Interviewer: The target is a DUF5082 domain-containing protein from Bacillota, possibly just one domain of it. The binder is a nanobody, numbered sequentially along its chain rather than by an antibody scheme.

Target sequence: MTEKEYIIHQLYNDISNLENQLRDNHEKIARLKKAESGISNELSELVDHKPLVFDPELTSYTWQGKYAEMFLDIRNGINYAYTGIIQQTEDLLNDISRKISELEAMNTSISNTISSKRSQLAHLKA

Starting nanobody: QVQLVESGGGLVQVGGSLRLSCVVSGSSYGGYIIGWYRQAPGKRREMVADILRSGNTKYAGSVKGRFTISRDNAKKTSYLQMNNVKPEDTGVYYCRLISGGSYWGQGTQVTVSS

Structure prediction before any mutation:
């Protein structure tokens, strides 16, 4: 095997491995985008339905005493938990968005490397 | 103290095009979902398009292929490009931001005439 033939063989092998990595990353991105879309629907529903947590409203007309105080304490606790779930959902979406950006940046770099190796291959075969 | 201001509404002929803009001011443009909604007279407000921070988009079936949502994070702006408009597209268009809660703009009127 000549030195030139060895280099050509290595370029083909390198390109093949990089193309496999692109494909794998594309599949990961597709799955993450599907999850992102689903979780965003849940976030929209959480935000849209939050007002229902405060229904019905207690008034001095309807409620007094110890049981009214206990009910308000429980409702405040539910509101705190509900706000926490919204925040956790937003944090998850941010994490997914960040991972998608990382994979897209990686694929840009891989694509550039493939282009460089294809140019080198073309030069060697001319 | 997040504010959303829509612009670009107006009169457009059937088959024409119009571009709506939504500028977000106040706190950071950190919302995960920016959407466009519309409300025709006597009808419920309906989702038109959403765009996520990642650039992932969703469209109502009635506008898919005709409308394009985009966002420019540097300008804190969302755009709705409306092409091949139909009389059914007439209504008030609202920008929405979901970030810890829901924020709405004042709306911009779009009227499609023949």
């Amino acid at each position: 095997m000549t030195e030139k033939e060895y280099i050509i063989h290595q370029l083909y092998n390198d390109i093949s491995n990089l193309e496999n990595q692109l494909r794998d990353n594309h599949e990961k991105i597709a799955r993450l985008k599907k999850a992102e879309s689903g979780i965003s629907n849940e976030l929209s529903e959480l935000v849209d339905h939050k007002p229902l947590v405060f229904d019905p409203e207690l008034t001095s007309y309807t409620w007094q005493g110890k049981y009214a105080e206990m009910f308000l304490d429980i409702r405040n606790g539910i509101n705190y938990a509900y706000t926490g779930i919204i925040q956790q959902t937003e944090d998850l979406l941010n994490d997914i968005s960040r991972k998608i950006s990382e994979l897209e940046a990686m694929n840009t770099s891989i694509s550039n490397t493939i282009s460089s190796k294809r140019s080198q291959l073309a030069h060697l075969k001319a | 103290q997040v504010q959303l201001v829509e612009s670009g509404g107006g009169l457009v002929q059937v088959g024409g095009s119009l571009r709506l803009s939504c500028v977000v001011s106040g706190s950071s443009y950190g919302g995960y979902i920016i959407g466009w909604y519309r409300q025709a007279p006597g009808k419920r407000r309906e989702m038109v398009a959403d765009i996520l921070r990642s650039g992932n988009t969703k469209y109502a079936g009635s506008v898919k292929g005709r409308f394009t949502i985009s966002r420019d994070n540097a300008k804190k702006t969302s755009y709705l490009q409306m092409n091949n408009v139909k009389p059914e597209d007439t209504g008030v268009y609202y920008c929405r931001l979901i970030s810890g809660g829901s924020y709405w703009g004042q709306g911009t009127q779009v009227t499609v005439s023949s």

Where do they meet?

Designer: On a helical surface spanning target residues K33 to D48 and I86 to I100. The nanobody reaches it with all three binding loops, CDR1, CDR2 and CDR3. Every structure and binding change here is computed, not measured.

Interviewer: Assume the first round introduces G to V at position 100. Is binding predicted to drop?

Designer: Yes, sharply, so the starting design remains the current lead. G100, in CDR3, hydrogen-bonds through its backbone to target E90, while the variant has no reliable placement. A branched side chain may crowd that close approach.

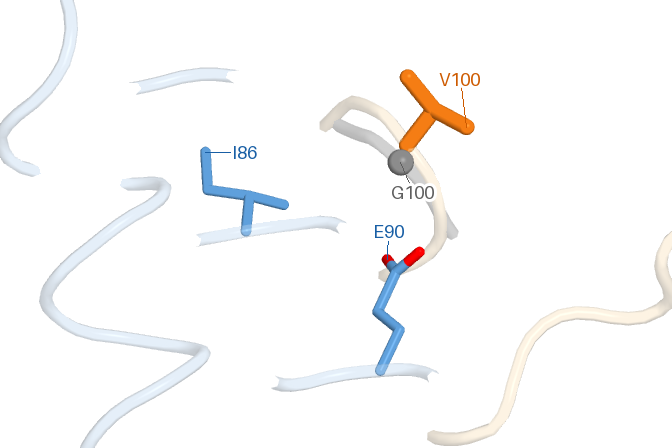
G to V at position 100, overlaid on the earlier pose near target I86 and E90, with the old side chain gray, the new one orange and target residues blue. The close-ups each come from a single predicted structure, whose polar contacts are dashed; the text counts only contacts that most of the models share.

Interviewer: How would binding shift with Y to N at position 32?

Designer: It would probably strengthen, and this becomes the current lead. In CDR1, Y32 rests against target L93 and N94, whereas N32 meets E90 and L93. A small polar amide may suit the acidic neighbor, though the contacts alone don't explain the gain.

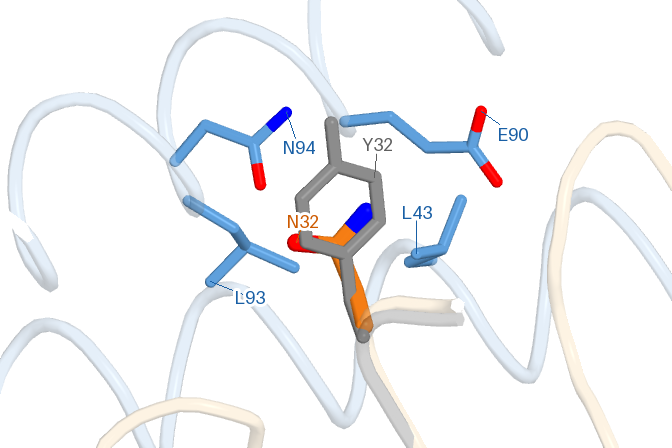
Y to N at position 32, with target E90, L93 and N94.

Interviewer: Are I to R at position 33 and S to F at position 99 together expected to increase affinity?

Designer: No, a large decrease is expected. I33 in CDR1 lies against target S40, and S99 in CDR3 only grazes E90. Both replacements are bulkier and may not fit, but the resulting complex is too uncertain to blame either.

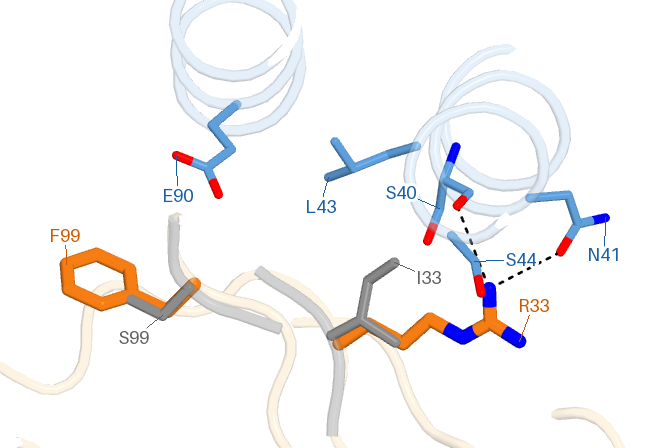
I to R at position 33 and S to F at position 99, with target S40, L43 and E90.

Interviewer: Your verdict on N to E at position 32 with I to F at position 33: tighter, looser or the same?

Designer: Much looser, by prediction, with no dependable binding arrangement. Glutamate could repel target E90, which N32 touches, and phenylalanine could crowd S40 where I33 fits.

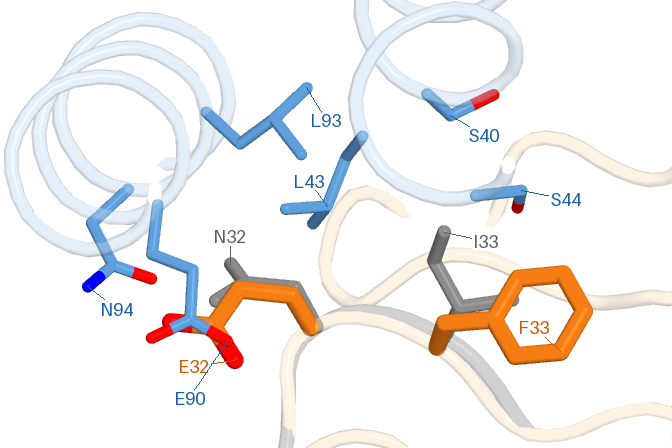
N to E at position 32 and I to F at position 33, overlaid on the earlier pose near target S40, E90 and L93.

Interviewer: Suppose we make N to V at position 56 and R to N at position 96. Does predicted binding fall?

Designer: Yes, steeply. N56 in CDR2 hydrogen-bonds to target E36 and the backbone of K33, while R96 in CDR3 forms a salt bridge with D48. Valine's side chain cannot hydrogen-bond and asparagine lacks the charge, so either could explain why the variant finds no convincing fit.

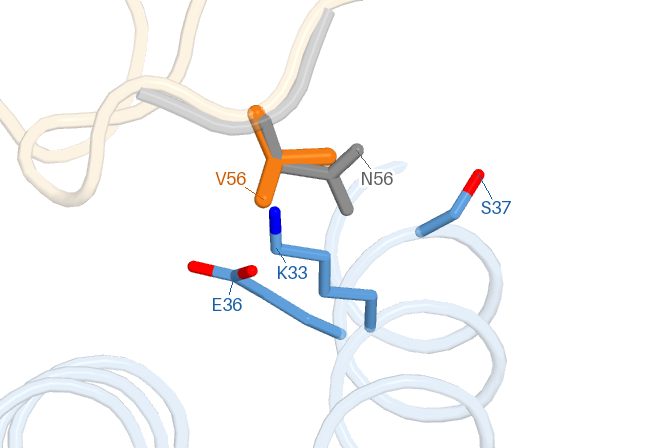
N to V at position 56, overlaid on the earlier pose near target K33, E36 and S37.

Interviewer: What would G to D at position 100 do?

Designer: It would likely weaken binding greatly, and the placement becomes uncertain. Aspartate brings negative charge to where glycine's backbone bonds to target E90. Since neutral valine also fares badly, limited room or backbone strain may matter too.

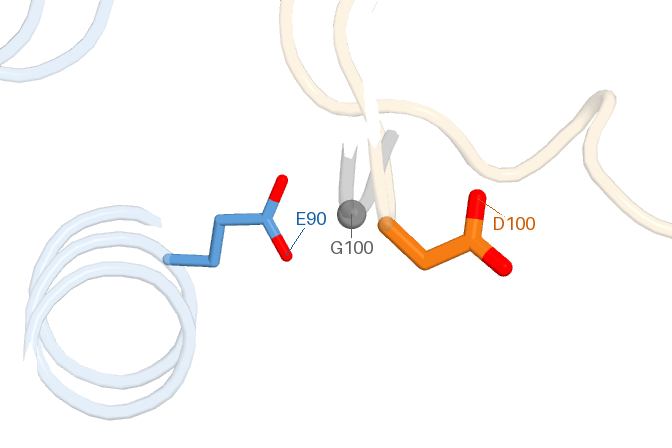
G to D at position 100, overlaid on the earlier pose beside target E90.

Interviewer: Should we expect higher affinity from L to F at position 52 plus G to F at position 100?

Designer: No, far lower affinity is expected, without a trustworthy pose. L52 in CDR2 nestles against target E36 and S40, where a ring may be too large. But losing the glycine beside E90 could suffice, judging by its other replacements.

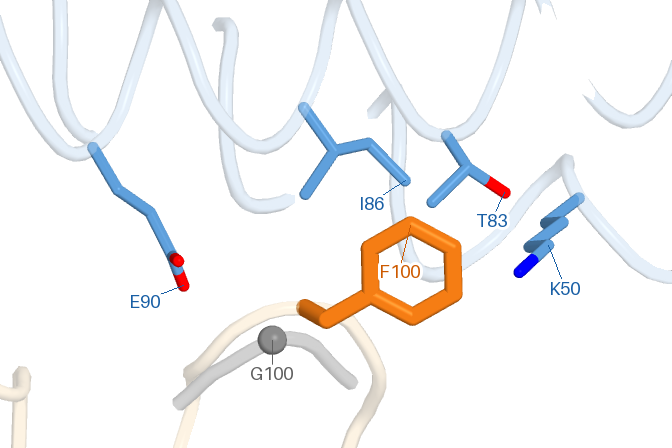
G to F at position 100, overlaid on the earlier pose near target T83, I86 and E90.

Interviewer: Tighter, looser or the same with K to R at position 58 and G to H at position 101?

Designer: Tighter, as modelled, and both mutations enter the current lead. K58 in CDR2 hydrogen-bonds to target S40 and N41, while R58 bonds to N41 and to both the side chain and backbone of S37. Position 101 in CDR3 just brushes V47 either way. Arginine's broad hydrogen-bonding head is a plausible cause, though it isn't tested alone.

The neighbors adjust too. Binder L52 reaches S37, and R53 gains a backbone bond to E36 and a salt bridge with E90. Meanwhile, N32 leaves L93 and N56 loses its hydrogen bonds.

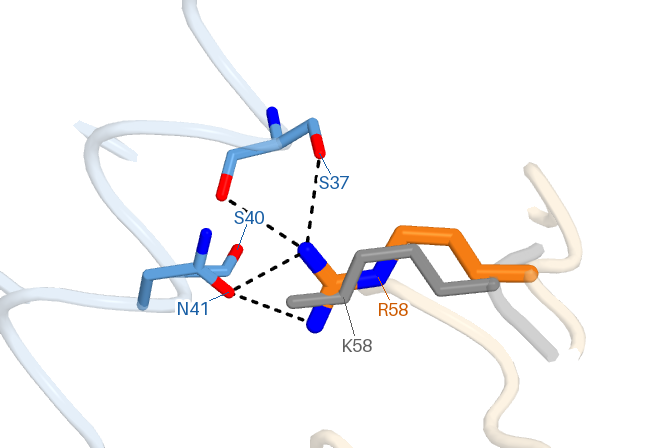
K to R at position 58, with target S37, S40 and N41.

Interviewer: Assume R to L at position 96 and S to V at position 102. Is binding predicted to drop?

Designer: Yes, heavily, and no clear pose emerges. R96 bonds to target S44 and pairs with D48, which leucine cannot do. S102 in CDR3 touches V47, so its replacement may also contribute.

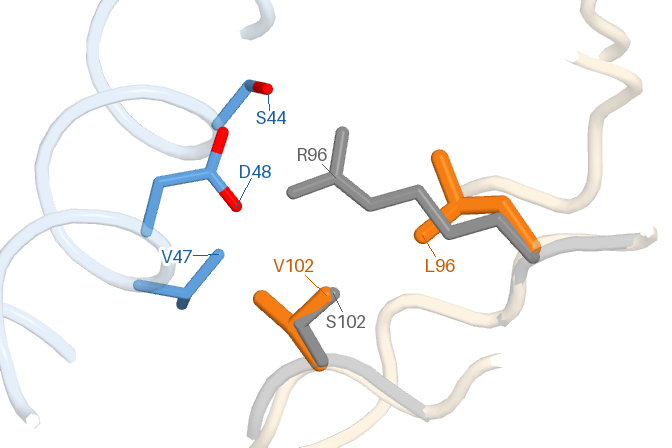
S to V at position 102 and R to L at position 96, overlaid on the earlier pose near target S44, V47 and D48.

Interviewer: How would binding respond to S to E at position 54?

Designer: It would probably weaken a great deal, with the nanobody no longer reliably placed. S54 in CDR2 bonds to target E36 through both backbone and side chain, and fits against S97 and I100. Glutamate likely crowds that spot and repels E36.

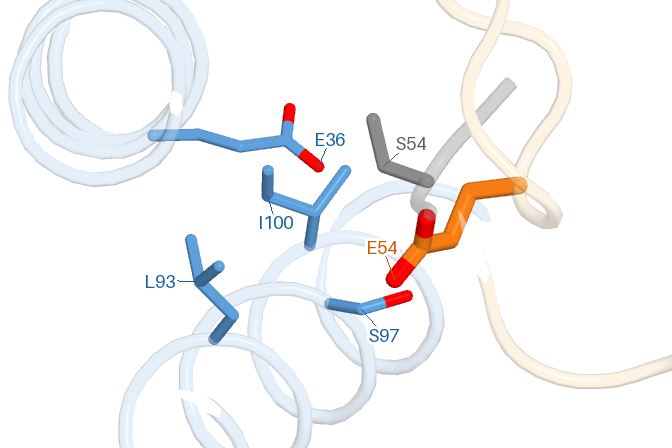
S to E at position 54, overlaid on the earlier pose near target E36, S97 and I100.

Interviewer: Is R to L at position 53 expected to increase affinity?

Designer: No, little change is expected, so the current lead keeps arginine. R53 pairs with target E90, touches L93 and bonds through its backbone to E36 and S97. L53 instead leans on N94 and S97, which may offset the lost polar contacts.

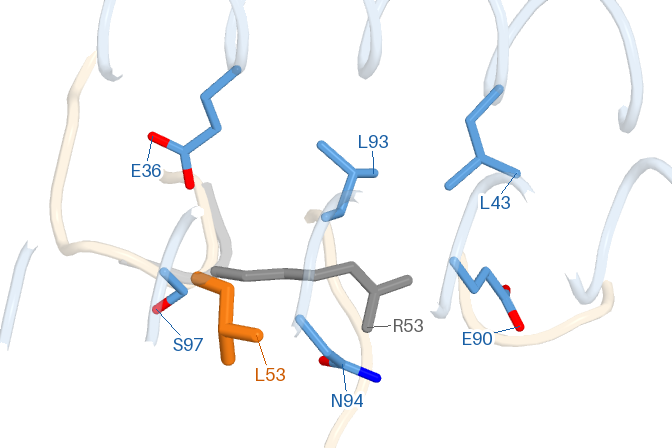
R to L at position 53, with target E36, E90, N94 and S97.

Interviewer: And your verdict on L to T at position 52 with R to Y at position 96?

Designer: Far looser, in the prediction, and the nanobody shifts to a different pose. L52's contacts with target E36, S37 and S40 disappear, as do R96's with S44 and D48. T52 instead bonds to E19, and Y96 lies against H26. The original site seems to depend on at least one of the replaced side chains.

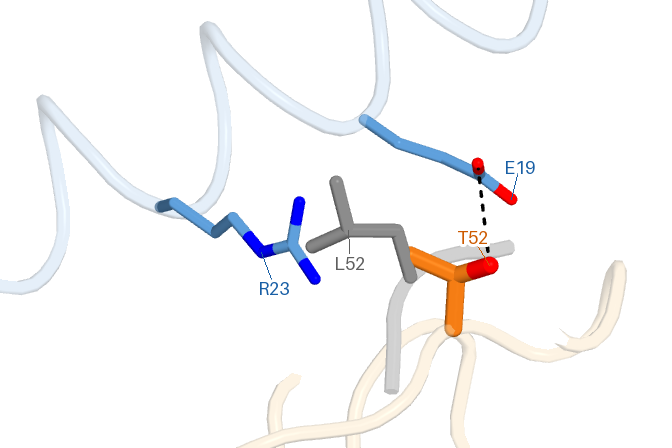
L to T at position 52 near target E19 and R23, with the old binder overlaid on the new pose.

Interviewer: Say we introduce S to D at position 54 and S to A at position 102. Does predicted binding fall?

Designer: Yes, by a lot, leaving the complex ill-defined. Aspartate replaces serine's hydroxyl with an acid facing target E36, so repulsion is plausible, as with glutamate. The effect of trimming S102 beside V47 cannot be separated out.

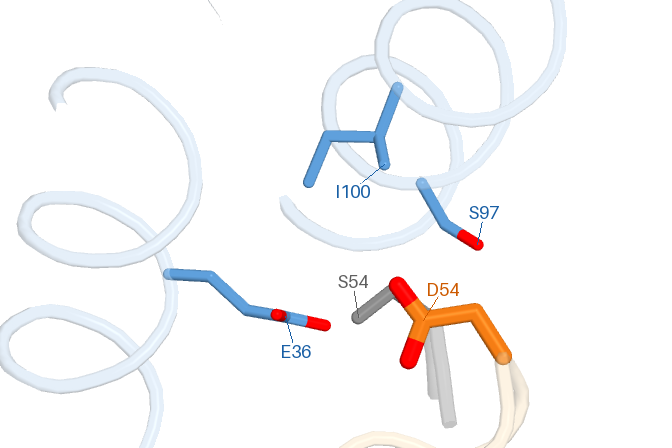
S to D at position 54, overlaid on the earlier pose near target E36, S97 and I100.

Interviewer: How would binding shift with N to Y at position 32 and R to L at position 53?

Designer: It would probably strengthen, and the current lead takes both. N32 has no stable target contact by now, whereas Y32 spreads across L43, E90, L93 and N94 and hydrogen-bonds to N94. L53 gives up the E90 salt bridge but keeps a backbone bond to E36 and touches N94 and S97. Binder N56 regains its bond to K33's backbone.

Leucine alone changes little, so the returning tyrosine appears to supply the gain in this setting. Perhaps the shorter neighbor leaves its ring more room, which would explain why asparagine does better earlier, alongside R53.

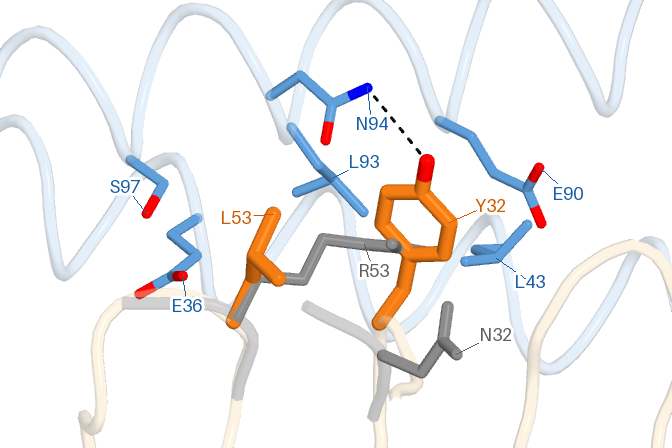
N to Y at position 32 and R to L at position 53, with target L43, E90, L93, N94 and S97.

Interviewer: Are S to P at position 54 and I to L at position 98 expected to raise affinity?

Designer: No, a major loss is expected, with no credible fit. Proline lacks both the hydroxyl and the backbone NH that serine can offer target E36. Leucine also reshapes the contact that I98 in CDR3 makes with L43, S44 and V47. Either could be responsible.

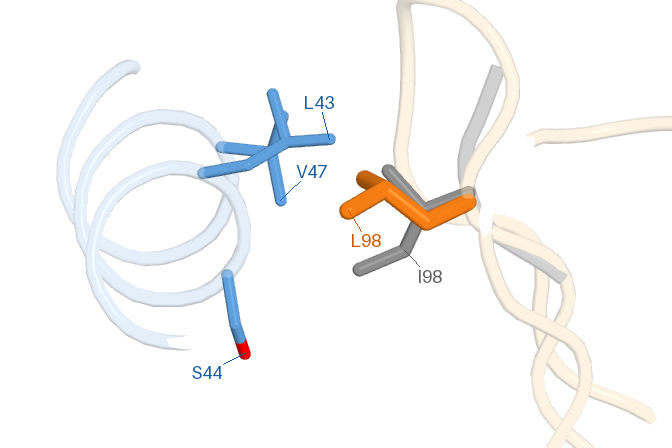
I to L at position 98, overlaid on the earlier pose near target L43, S44 and V47.

Interviewer: Tighter, looser or the same with Y to H at position 32 and N to W at position 56?

Designer: Much looser, as computed. H32 keeps most of tyrosine's contacts, including the bond to target N94, and adds one to E90's backbone. W56 trades asparagine's bond to K33's backbone for contact with K33, K34 and S37, while binder S54 loses touch with S97 and I100. The bulky tryptophan may displace CDR2, but neither mutation is isolated.

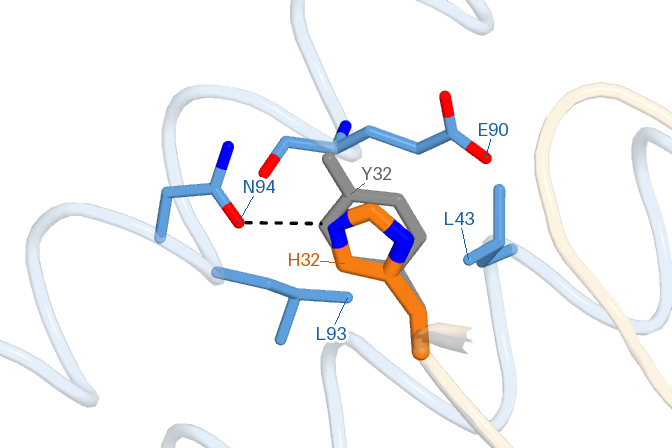
Y to H at position 32, with target L43, E90, L93 and N94.

Interviewer: Which design is best overall?

Designer: The one with R to L at position 53, K to R at position 58 and G to H at position 101, with the original Y32 restored. It is predicted to bind far better than the start, through a confidently modelled interface.

Final nanobody: QVQLVESGGGLVQVGGSLRLSCVVSGSSYGGYIIGWYRQAPGKRREMVADILLSGNTRYAGSVKGRFTISRDNAKKTSYLQMNNVKPEDTGVYYCRLISGHSYWGQGTQVTVSS

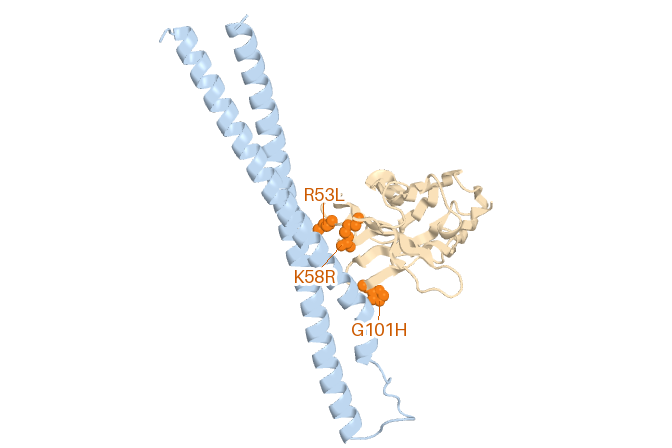
The whole final complex, with the target pale blue, the binder pale orange and side chains that differ from the start as orange spheres.

Interviewer: So what does this target want from a binder?

Designer: The predictions favor a close fit with well-placed hydrogen bonds. The clearest preferences are binder G100 against target E90 and a small hydroxyl at position 54 for E36. Y32, paired with L53, covers the patch around target L93 and N94.

With evidence only from paired mutations, they also favor arginine at position 58 for target S37 and N41, arginine at 96 for S44 and D48, and asparagine at 56 for K33's backbone. Aliphatic I33, L52 and I98 supply the packing along the target helix from E36 to V47.

They disfavor acids facing target E36 or E90, replacing binder G100 or R96, and extra bulk at positions 33, 52 or 56, although most of those changes are never tested alone.